Interviewer: A phenylalanine juts from a helix of our target, a cytochrome b5 heme-binding domain-containing protein from Deuterostomia, and meets both the framework and the CDR3 loop of a nanobody.

The target sequence is: QKVSQAWWWAPVVPATWEAEENLLTYTGREDQPIYLAVKGVVFDVTSGKEFYGRGAPYNALTGKDSTRGVAKMSLDPADLTHDTTGLTAKELEALEDIFTKVYKAKYPIVGYTARRILNEDGSPNLDFKPEDQPHFDIKDEF

The starting nanobody is: QVQLQESGGGLVQAGGSLRLSCAASGNPFVYWGMGWYRQAPGKEREFVAAIINRGSTQYADSVKGRFTISRDNAKNTVYLQMNSLKPEDTAVYYCASILVAYWGQGTQVTVSS

Predicted starting complex, target first:
């Protein structure tokens, strides 16, 4: 049973590294995709390039896990991080609203950060729960 | 439901001023990142100005020093004060909720020589 649980994460680990490597790369340069992460979930925000692309107001959120900045609606460099330490209940509630009603609603998930799905030693994070996007489950419908 | 209502466009002589307004309604976070974009005929829509929840502002280079974005939190309204207008500022100006990626209907600004 423990061995079979270890096998379920095997295809996820390479996708995680690819998604996180692509996250660091895709900040809207040239015609590249645009990625950002919120709550450890990597979103393809390329369709929002007028807002997230090179020279756009929210470009600073791209290329990294910007959970804190989203929760605080802040582009201060100190807030461009995954770290939610010290966020108020109101800020955490706003983060959840924005995550659900903006990012999950408008942008396809392309992967997860290592912090979300793995422990530091590379073993599966047993608390990991994938996000559901029913309206994007059939990506090649067209 | 998100709603953005723009107003204040019109015809103005070069060197003149206009003030655009955009009232936002819907979820509170709609207002937390607001901005203005513009589109001249035959051109792509371009960024003009943005204001973020903490009050920091961003401007396109072409409008710095002439345009000022501001907000009135009590009215959930953002403003674009446009001074020293030039004919090349002629465009449809769109209010946007930047976070939500939602556009207003646009208001025409025409700057005559």
């Amino acid at each position: 049973q423990k061995v079979s649980q270890a096998w379920w994460w095997a295809p996820v680990v390479p996708a995680t590294w690819e998604a996180e490597e692509n996250l660091l790369t895709y900040t809207g340069r040239e015609d590249q995709p645009i990625y950002l992460a919120v709550k450890g979930v990597v979103f393809d925000v390329t369709s929002g390039k007028e807002f997230y692309g090179r020279g756009a107001p929210y470009n600073a959120l791209t290329g990294k896990d910007s959970t804190r900045g989203v929760a605080k609606m802040s582009l201060d460099p100190a807030d461009l991080t995954h770290d939610t330490t010290g966020l108020t209940a109101k800020e955490l509630e706003a983060l959840e609203d924005i995550f659900t009603k903006v990012y999950k609603a408008k942008y396809p998930i392309v992967g997860y950060t290592a912090r979300r799905i793995l422990n530091e030693d590379g073993s599966p994070n047993l608390d990991f729960k994938p996000e559901d996007q029913p309206h994007f489950d059939i990506k090649d419908e067209f | 439901q998100v709603q953005l209502q723009e107003s204040g466009g019109g015809l103005v002589q070069a060197g003149g001023s206009l003030r655009l307004s955009c009232a936002a309604s819907g979820n509170p976070f709609v207002y937390w990142g607001m901005g203005w974009y513009r589109q001249a005929p035959g051109k792509e829509r371009e960024f003009v100005a943005a204001i973020i929840n903490r009050g920091s502002t961003q401007y396109a280079d072409s409008v710095k020093g002439r345009f000022t974005i501001s907000r009135d939190n009590a009215k959930n309204t953002v403003y674009l004060q446009m001074n020293s207008l030039k004919p090349e500022d002629t465009a449809v100006y769109y209010c946007a909720s930047i976070l939500v990626a939602y556009w207003g209907q646009g208001t025409q600004v025409t700057v005559s020589s």

How do they fit together?

Designer: That residue is target Phe51, and it lies against binder Tyr37, Ile98, Ala101 and Trp103. CDR2 covers target Pro57 and Tyr58, while CDR1 reaches the helix bearing target Asp97. Numbering runs sequentially along each chain, without an antibody scheme. All structures and binding effects here come from computation rather than measurement.

Interviewer: The first variant changes phenylalanine 29 to tyrosine, isoleucine 98 to leucine and alanine 101 to glutamate. What happens?

Designer: Originally, Phe29 touches target Asp97, Ile98, Lys101 and Val102, binder Ile98 meets target Phe51, Pro57 and Tyr58, and Ala101 reaches only Phe51. The trio is predicted to boost binding and becomes the running best. Leu98 keeps the same neighbours, Tyr29 hydrogen-bonds to Asp97, and Glu101 hydrogen-bonds to target Tyr52 and Tyr107 while forming a salt bridge with Lys106. The new polar links probably contribute, though their shares are unknown.

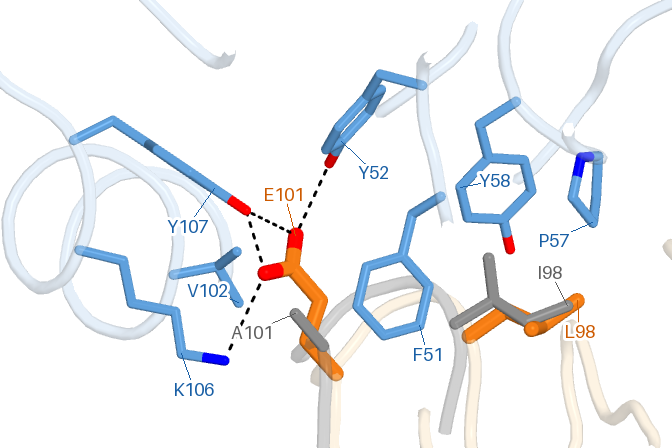
Alanine 101 to glutamate and isoleucine 98 to leucine, with old side chains gray, new ones orange, and target residues including Phe51, Tyr58 and Lys106 blue. Each close-up shows one of several predicted models, with close polar atoms joined by dashes; the text counts only contacts that most of the models share.

Interviewer: What about tyrosine 29 to alanine, arginine 54 to lysine and glutamate 101 to asparagine?

Designer: Tyr29 and Glu101 hold those polar links, and binder Arg54 pairs with target Asp76. This variant is expected to hurt greatly. Ala29 has no stable contact, Lys54 grazes target Lys72, and Asn101 retains only target Phe51. Losing several anchors together is the likely cause.

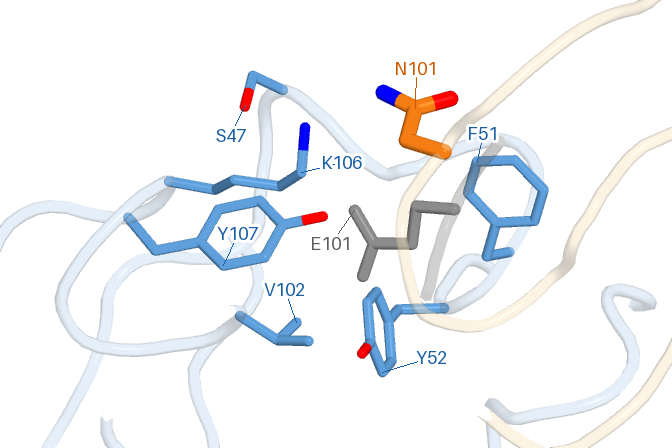
Glutamate 101 to asparagine, near target Phe51, Tyr52 and Lys106.

Interviewer: And isoleucine 52 to phenylalanine, in CDR2, where the isoleucine rests on target Tyr58 and Leu75?

Designer: It is superior by the score and is carried forward. The ring keeps both contacts and adds target Pro57, so a broader hydrophobic side chain seems to cover this patch more fully.

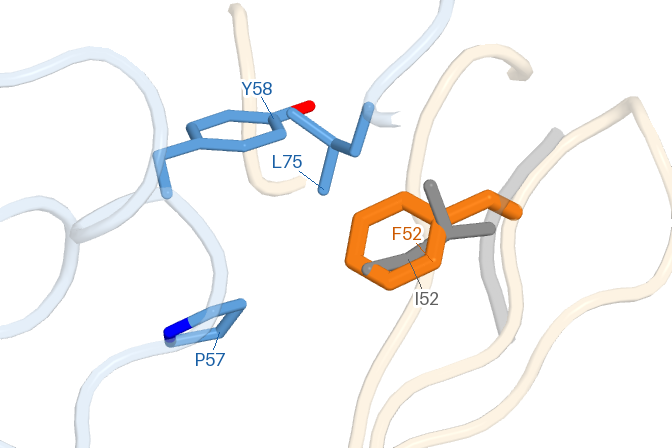
Isoleucine 52 to phenylalanine, beside target Pro57, Tyr58 and Leu75.

Interviewer: In CDR3, Leu99 touches target Tyr58, Ile98 and Val102, and its backbone hydrogen-bonds to Tyr58. How does leucine 99 to isoleucine fare?

Designer: That is predicted to diminish binding. Ile99 touches target Met73 and Ile98 but gives up Tyr58 and Val102. Branching closer to the backbone may fit this spot less well, despite similar hydrophobicity.

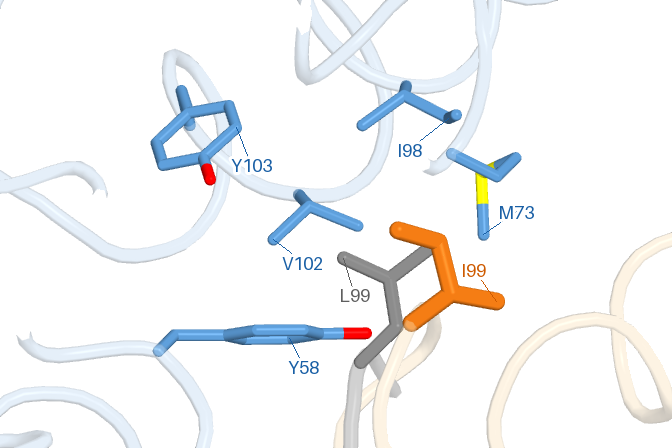
Leucine 99 to isoleucine, among target Tyr58, Met73, Ile98 and Val102.

Interviewer: Suppose we change arginine 54 to threonine and glutamate 101 to histidine?

Designer: In the running best, Arg54 lies on target Ser74 near the like-charged Lys72, while Glu101 touches target Phe51 and hydrogen-bonds to Tyr107. The pair is inferior by the score. Thr54 only brushes target Met73, and His101 keeps the Tyr107 bond. The missing negative charge may matter, but so may the lost Ser74 contact.

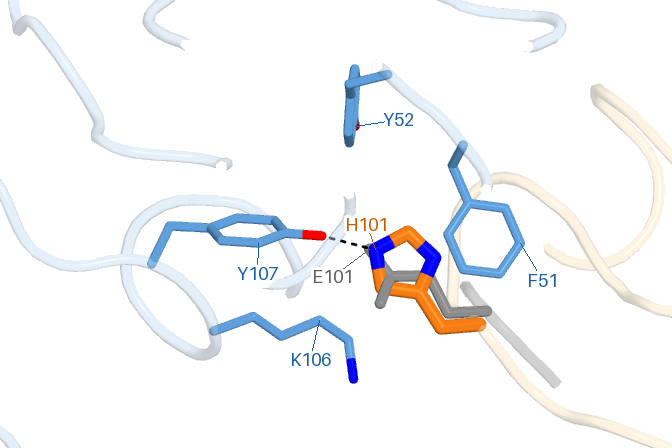
Glutamate 101 to histidine, with target Phe51, Lys106 and Tyr107.

Interviewer: How about asparagine 53 to leucine, arginine 54 to lysine and glutamate 101 to serine?

Designer: Asn53 only skims target Met73, and the other two sit as just described. Together the substitutions are predicted to diminish binding sharply. Neither Leu53 nor Lys54 finds a lasting partner. Ser101 still bonds to target Tyr107, which suggests that this bond alone is insufficient.

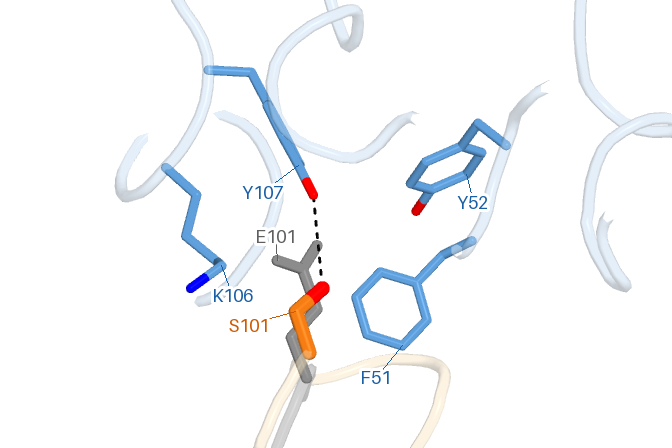
Glutamate 101 to serine, facing target Phe51, Tyr52 and Tyr107.

Interviewer: And asparagine 53 to glutamine with glutamate 101 to serine, starting from those same contacts?

Designer: By the score, it is far inferior. Gln53 skims target Met73 and Ser101 bonds to target Tyr107, while binder Tyr29 loses its bond to target Asp97. Serine is common to this variant and the previous one, which casts suspicion on it without isolating it.

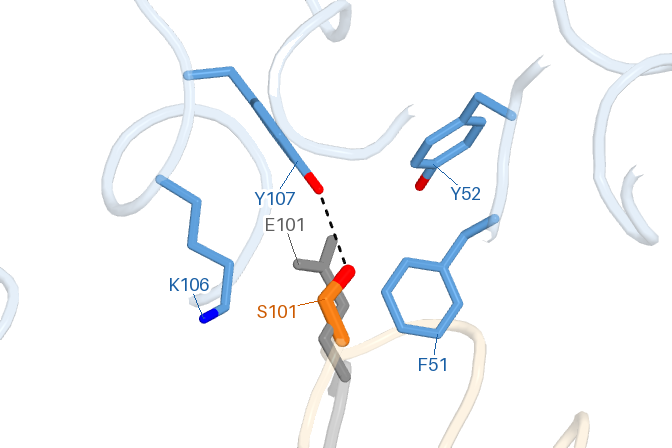
Glutamate 101 to serine, near target Phe51, Lys106 and Tyr107.

Interviewer: What comes of tryptophan 32 to lysine, valine 100 to threonine and glutamate 101 to glycine?

Designer: Trp32 spreads over target Tyr58, Val70, Met73 and Ser74, bonding to the Met73 backbone. Val100's backbone bonds to target Lys106, and Glu101 to target Tyr107. The combination is expected to hurt. Lys32 keeps only Met73, and Thr100 and Gly101 make glancing contact. All three positions lose interactions, so blame is hard to assign.

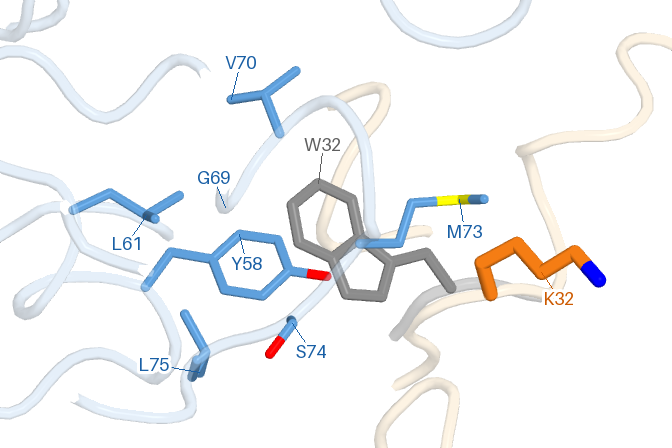
Tryptophan 32 to lysine, by target Tyr58, Val70, Met73 and Ser74.

Interviewer: What does glutamate 101 to arginine do alone, at its place against target Phe51 and Tyr107?

Designer: It is predicted to diminish binding greatly. Arginine keeps both contacts and even forms a salt bridge with target Glu141, although binder Leu99 loses its backbone bond. The contacts hardly explain so large a drop. Plausibly, a positive charge is unwelcome near target Lys106.

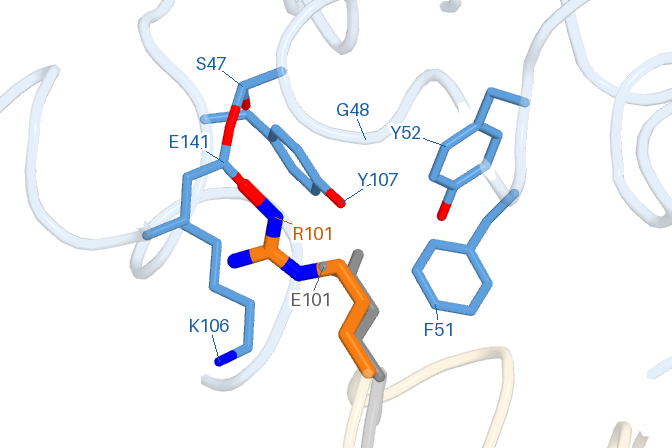
Glutamate 101 to arginine, with target Phe51, Lys106, Tyr107 and Glu141.

Interviewer: Take tryptophan 32 to lysine with valine 100 to isoleucine. The old residues hydrogen-bond to target Met73 and Lys106, respectively. What follows?

Designer: This pair is expected to help, and it becomes the running best. Lys32 rests on Met73, and Ile100 lightly touches target Ile98 and Val102. Elsewhere, binder Asn53 settles against Met73 and binder Arg45 against target Glu50. Other contacts disappear, so the gain has no clear structural explanation, and neither substitution earns sole credit.

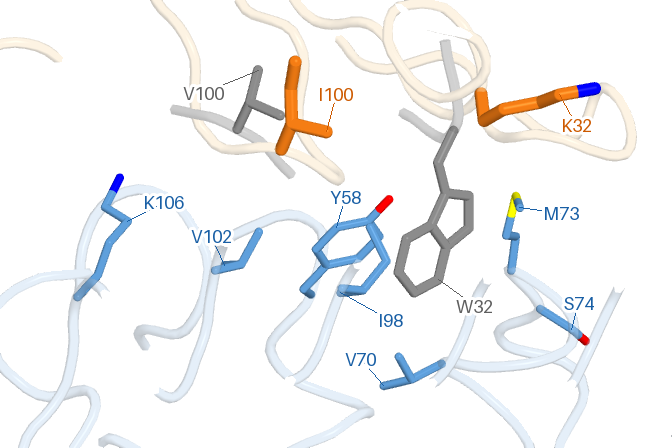
Tryptophan 32 to lysine and valine 100 to isoleucine, near target Met73, Ile98 and Val102.

Interviewer: What about tyrosine 29 to histidine, arginine 54 to glycine and serine 97 to aspartate?

Designer: Tyr29 now lies against target Met73, Ala94 and Ile98 and bonds to Asp97. Arg54 pairs with target Asp76, and Ser97 grazes target Phe51. The variant is far inferior by the score. None of the new residues holds a contact, and the loss of the tyrosine and arginine interactions probably contributes.

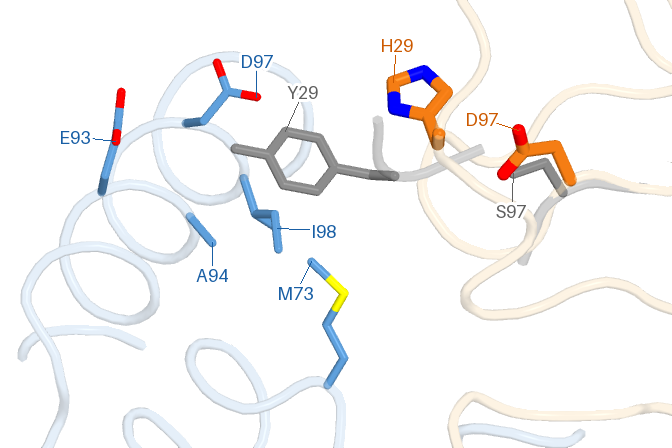
Tyrosine 29 to histidine and serine 97 to aspartate, with target Met73, Ala94 and Asp97.

Interviewer: Binder Lys32 leans on target Met73. What if we change lysine 32 to aspartate?

Designer: Predicted binding is essentially unchanged, so lysine stays. Aspartate touches Met73 too. Since opposite charges fare alike, charge seems unimportant at this position.

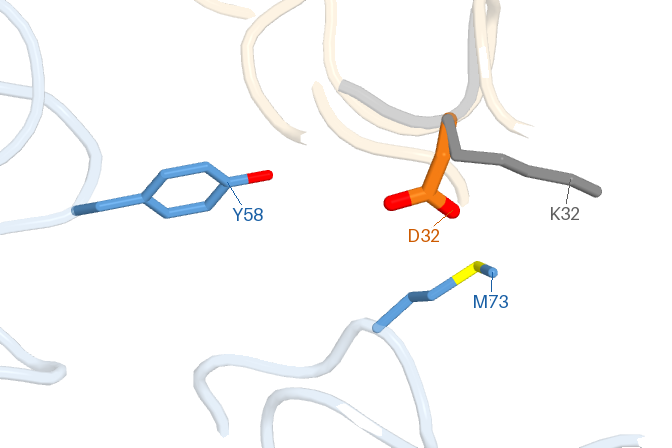
Lysine 32 to aspartate, beside target Tyr58 and Met73.

Interviewer: And glutamate 101 to leucine?

Designer: In the running best, Glu101 nestles among target Phe51, Tyr52, Val102, Lys106 and Tyr107, with hydrogen bonds to both tyrosines and a salt bridge to the lysine. Leucine is expected to hurt severely. The nanobody has no reliable placement, so new contacts cannot be read. Presumably a hydrocarbon side chain leaves those polar partners unsatisfied.

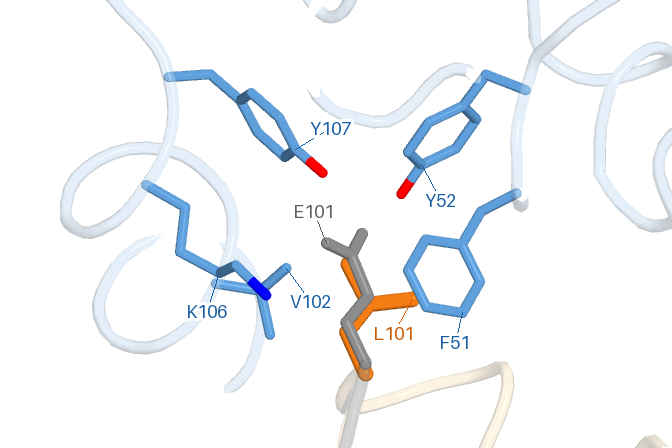
Glutamate 101 to leucine, overlaid on the earlier design's pose, with target Tyr52, Lys106 and Tyr107.

Interviewer: How do tyrosine 29 to asparagine, isoleucine 100 to threonine and glutamate 101 to valine fare together?

Designer: Beforehand, Tyr29 bonds to target Asp97, Ile100 brushes target Ile98 and Val102, and Glu101 holds its polar network. The set is predicted to diminish binding steeply, and the arrangement of the complex is uncertain. Valine, like leucine, cannot replace a carboxylate, though the other substitutions may add to the loss.

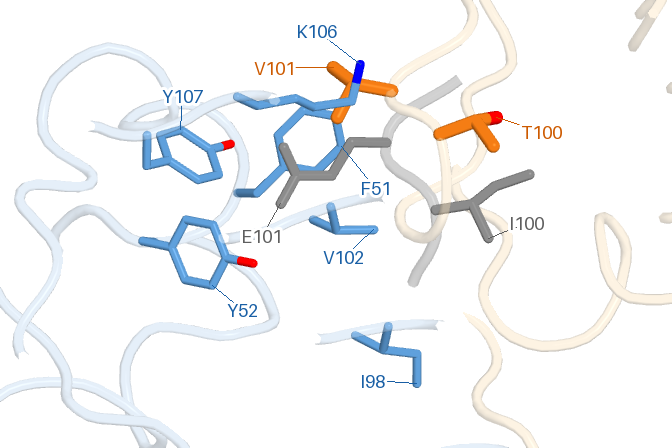
Glutamate 101 to valine and isoleucine 100 to threonine, with target Phe51, Val102 and Lys106.

Interviewer: What of glutamate 101 to tyrosine, where the glutamate bonds to target Tyr52, Lys106 and Tyr107?

Designer: The score marks it as far inferior, again with no trustworthy placement. Tyrosine can form hydrogen bonds, but it is bulky and neutral, and probably cannot mimic the charged group.

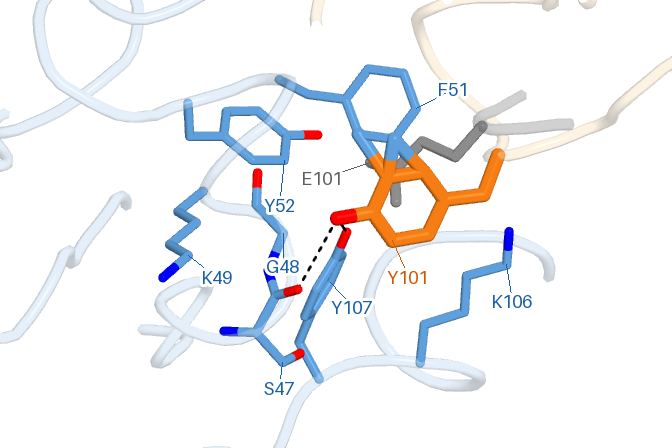
Glutamate 101 to tyrosine, among target Phe51, Tyr52, Lys106 and Tyr107.

Interviewer: And tyrosine 29 to glycine with leucine 98 to asparagine?

Designer: Tyr29 lies along the helix at target Asp97, and Leu98 covers target Phe51, Pro57 and Tyr58. Replacing both is expected to hurt badly. The nanobody shifts, Gly29 loses touch, and Asn98 only grazes target Tyr58 and Met73. Binder Tyr37 also lets go of target Glu50. Removing so much nonpolar surface likely unseats the interface.

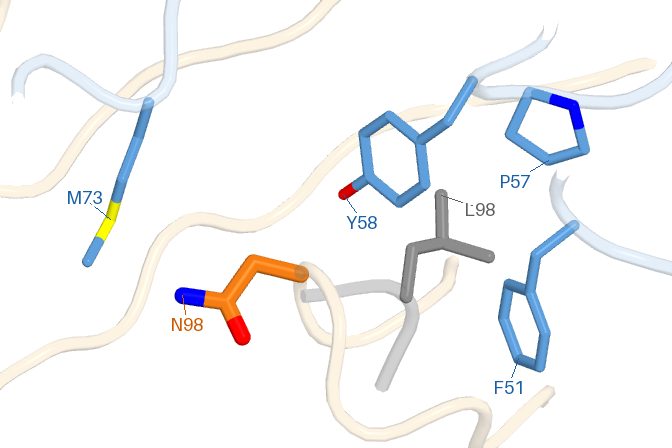
Leucine 98 to asparagine, near target Phe51, Pro57, Tyr58 and Met73.

Interviewer: What happens with tyrosine 29 to phenylalanine and isoleucine 100 to valine?

Designer: Tyr29 has its bond to target Asp97, and Ile100 its light contact with target Ile98 and Val102. Restoring the starting residues is predicted to diminish binding. Phe29 still touches target Met73, Ala94 and Asp97 but makes no hydrogen bond, while Val100 regains a backbone bond to target Lys106. The hydroxyl may be valuable, although this pair does not isolate it.

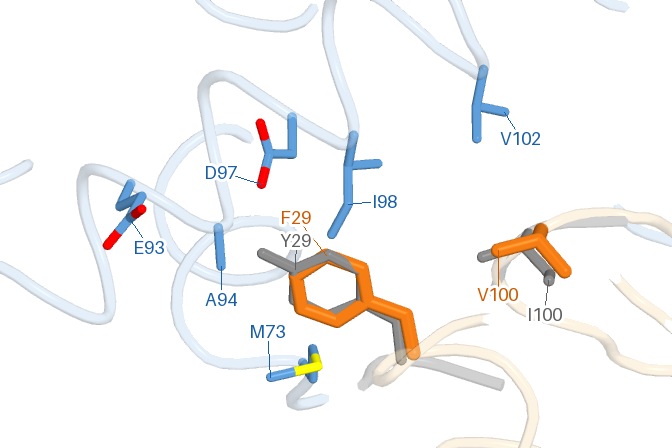
Tyrosine 29 to phenylalanine and isoleucine 100 to valine, by target Ala94, Asp97 and Val102.

Interviewer: How about phenylalanine 52 to threonine, arginine 54 to lysine and glutamate 101 to serine?

Designer: Phe52 covers target Pro57, Tyr58 and Leu75, Arg54 pairs with target Asp76, and Glu101 with target Lys106. This variant is markedly inferior by the score, and its placement is too uncertain to describe. It probably suffers from giving up hydrophobic cover and charge pairing at once.

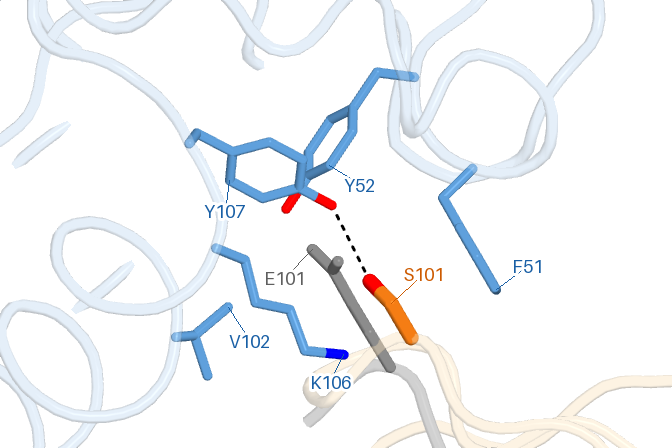
Glutamate 101 to serine, with target Phe51, Tyr52, Lys106 and Tyr107.

Interviewer: Which design comes out best overall?

Designer: The one that combines phenylalanine 29 to tyrosine, tryptophan 32 to lysine, isoleucine 52 to phenylalanine, isoleucine 98 to leucine, valine 100 to isoleucine and alanine 101 to glutamate. It is far superior to the start by the score, and its interface is predicted with confidence.

Its sequence is: QVQLQESGGGLVQAGGSLRLSCAASGNPYVYKGMGWYRQAPGKEREFVAAIFNRGSTQYADSVKGRFTISRDNAKNTVYLQMNSLKPEDTAVYYCASLLIEYWGQGTQVTVSS

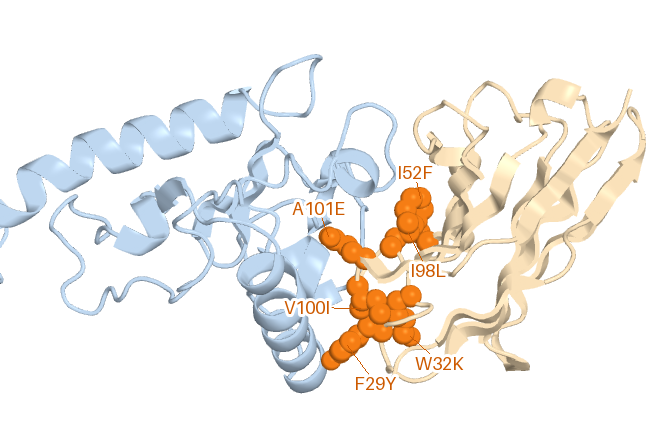
The whole final complex, with the target pale blue, the binder pale orange, and side chains that differ from the start as orange spheres.

Interviewer: So what does this target want from a binder?

Designer: The predictions most clearly favor glutamate at binder position 101, meeting target Tyr52, Lys106 and Tyr107. They also favor hydrophobic cover over target Phe51, Pro57 and Tyr58, supplied by binder Phe52 and Leu98, and they prefer leucine to isoleucine at 99. Tyr29 against target Asp97 and Arg54 against target Asp76 look useful, though that evidence comes from combined substitutions. In the framework, Tyr37, Arg45 and Trp103 gather around target Glu50, while position 32 in CDR1 tolerates either charge.

The predictions argue against a positive, hydrophobic or bulky aromatic residue at 101 and, less directly, against small or neutral polar ones there, or shrinking the side chains at 29 and 52, or making 98 polar.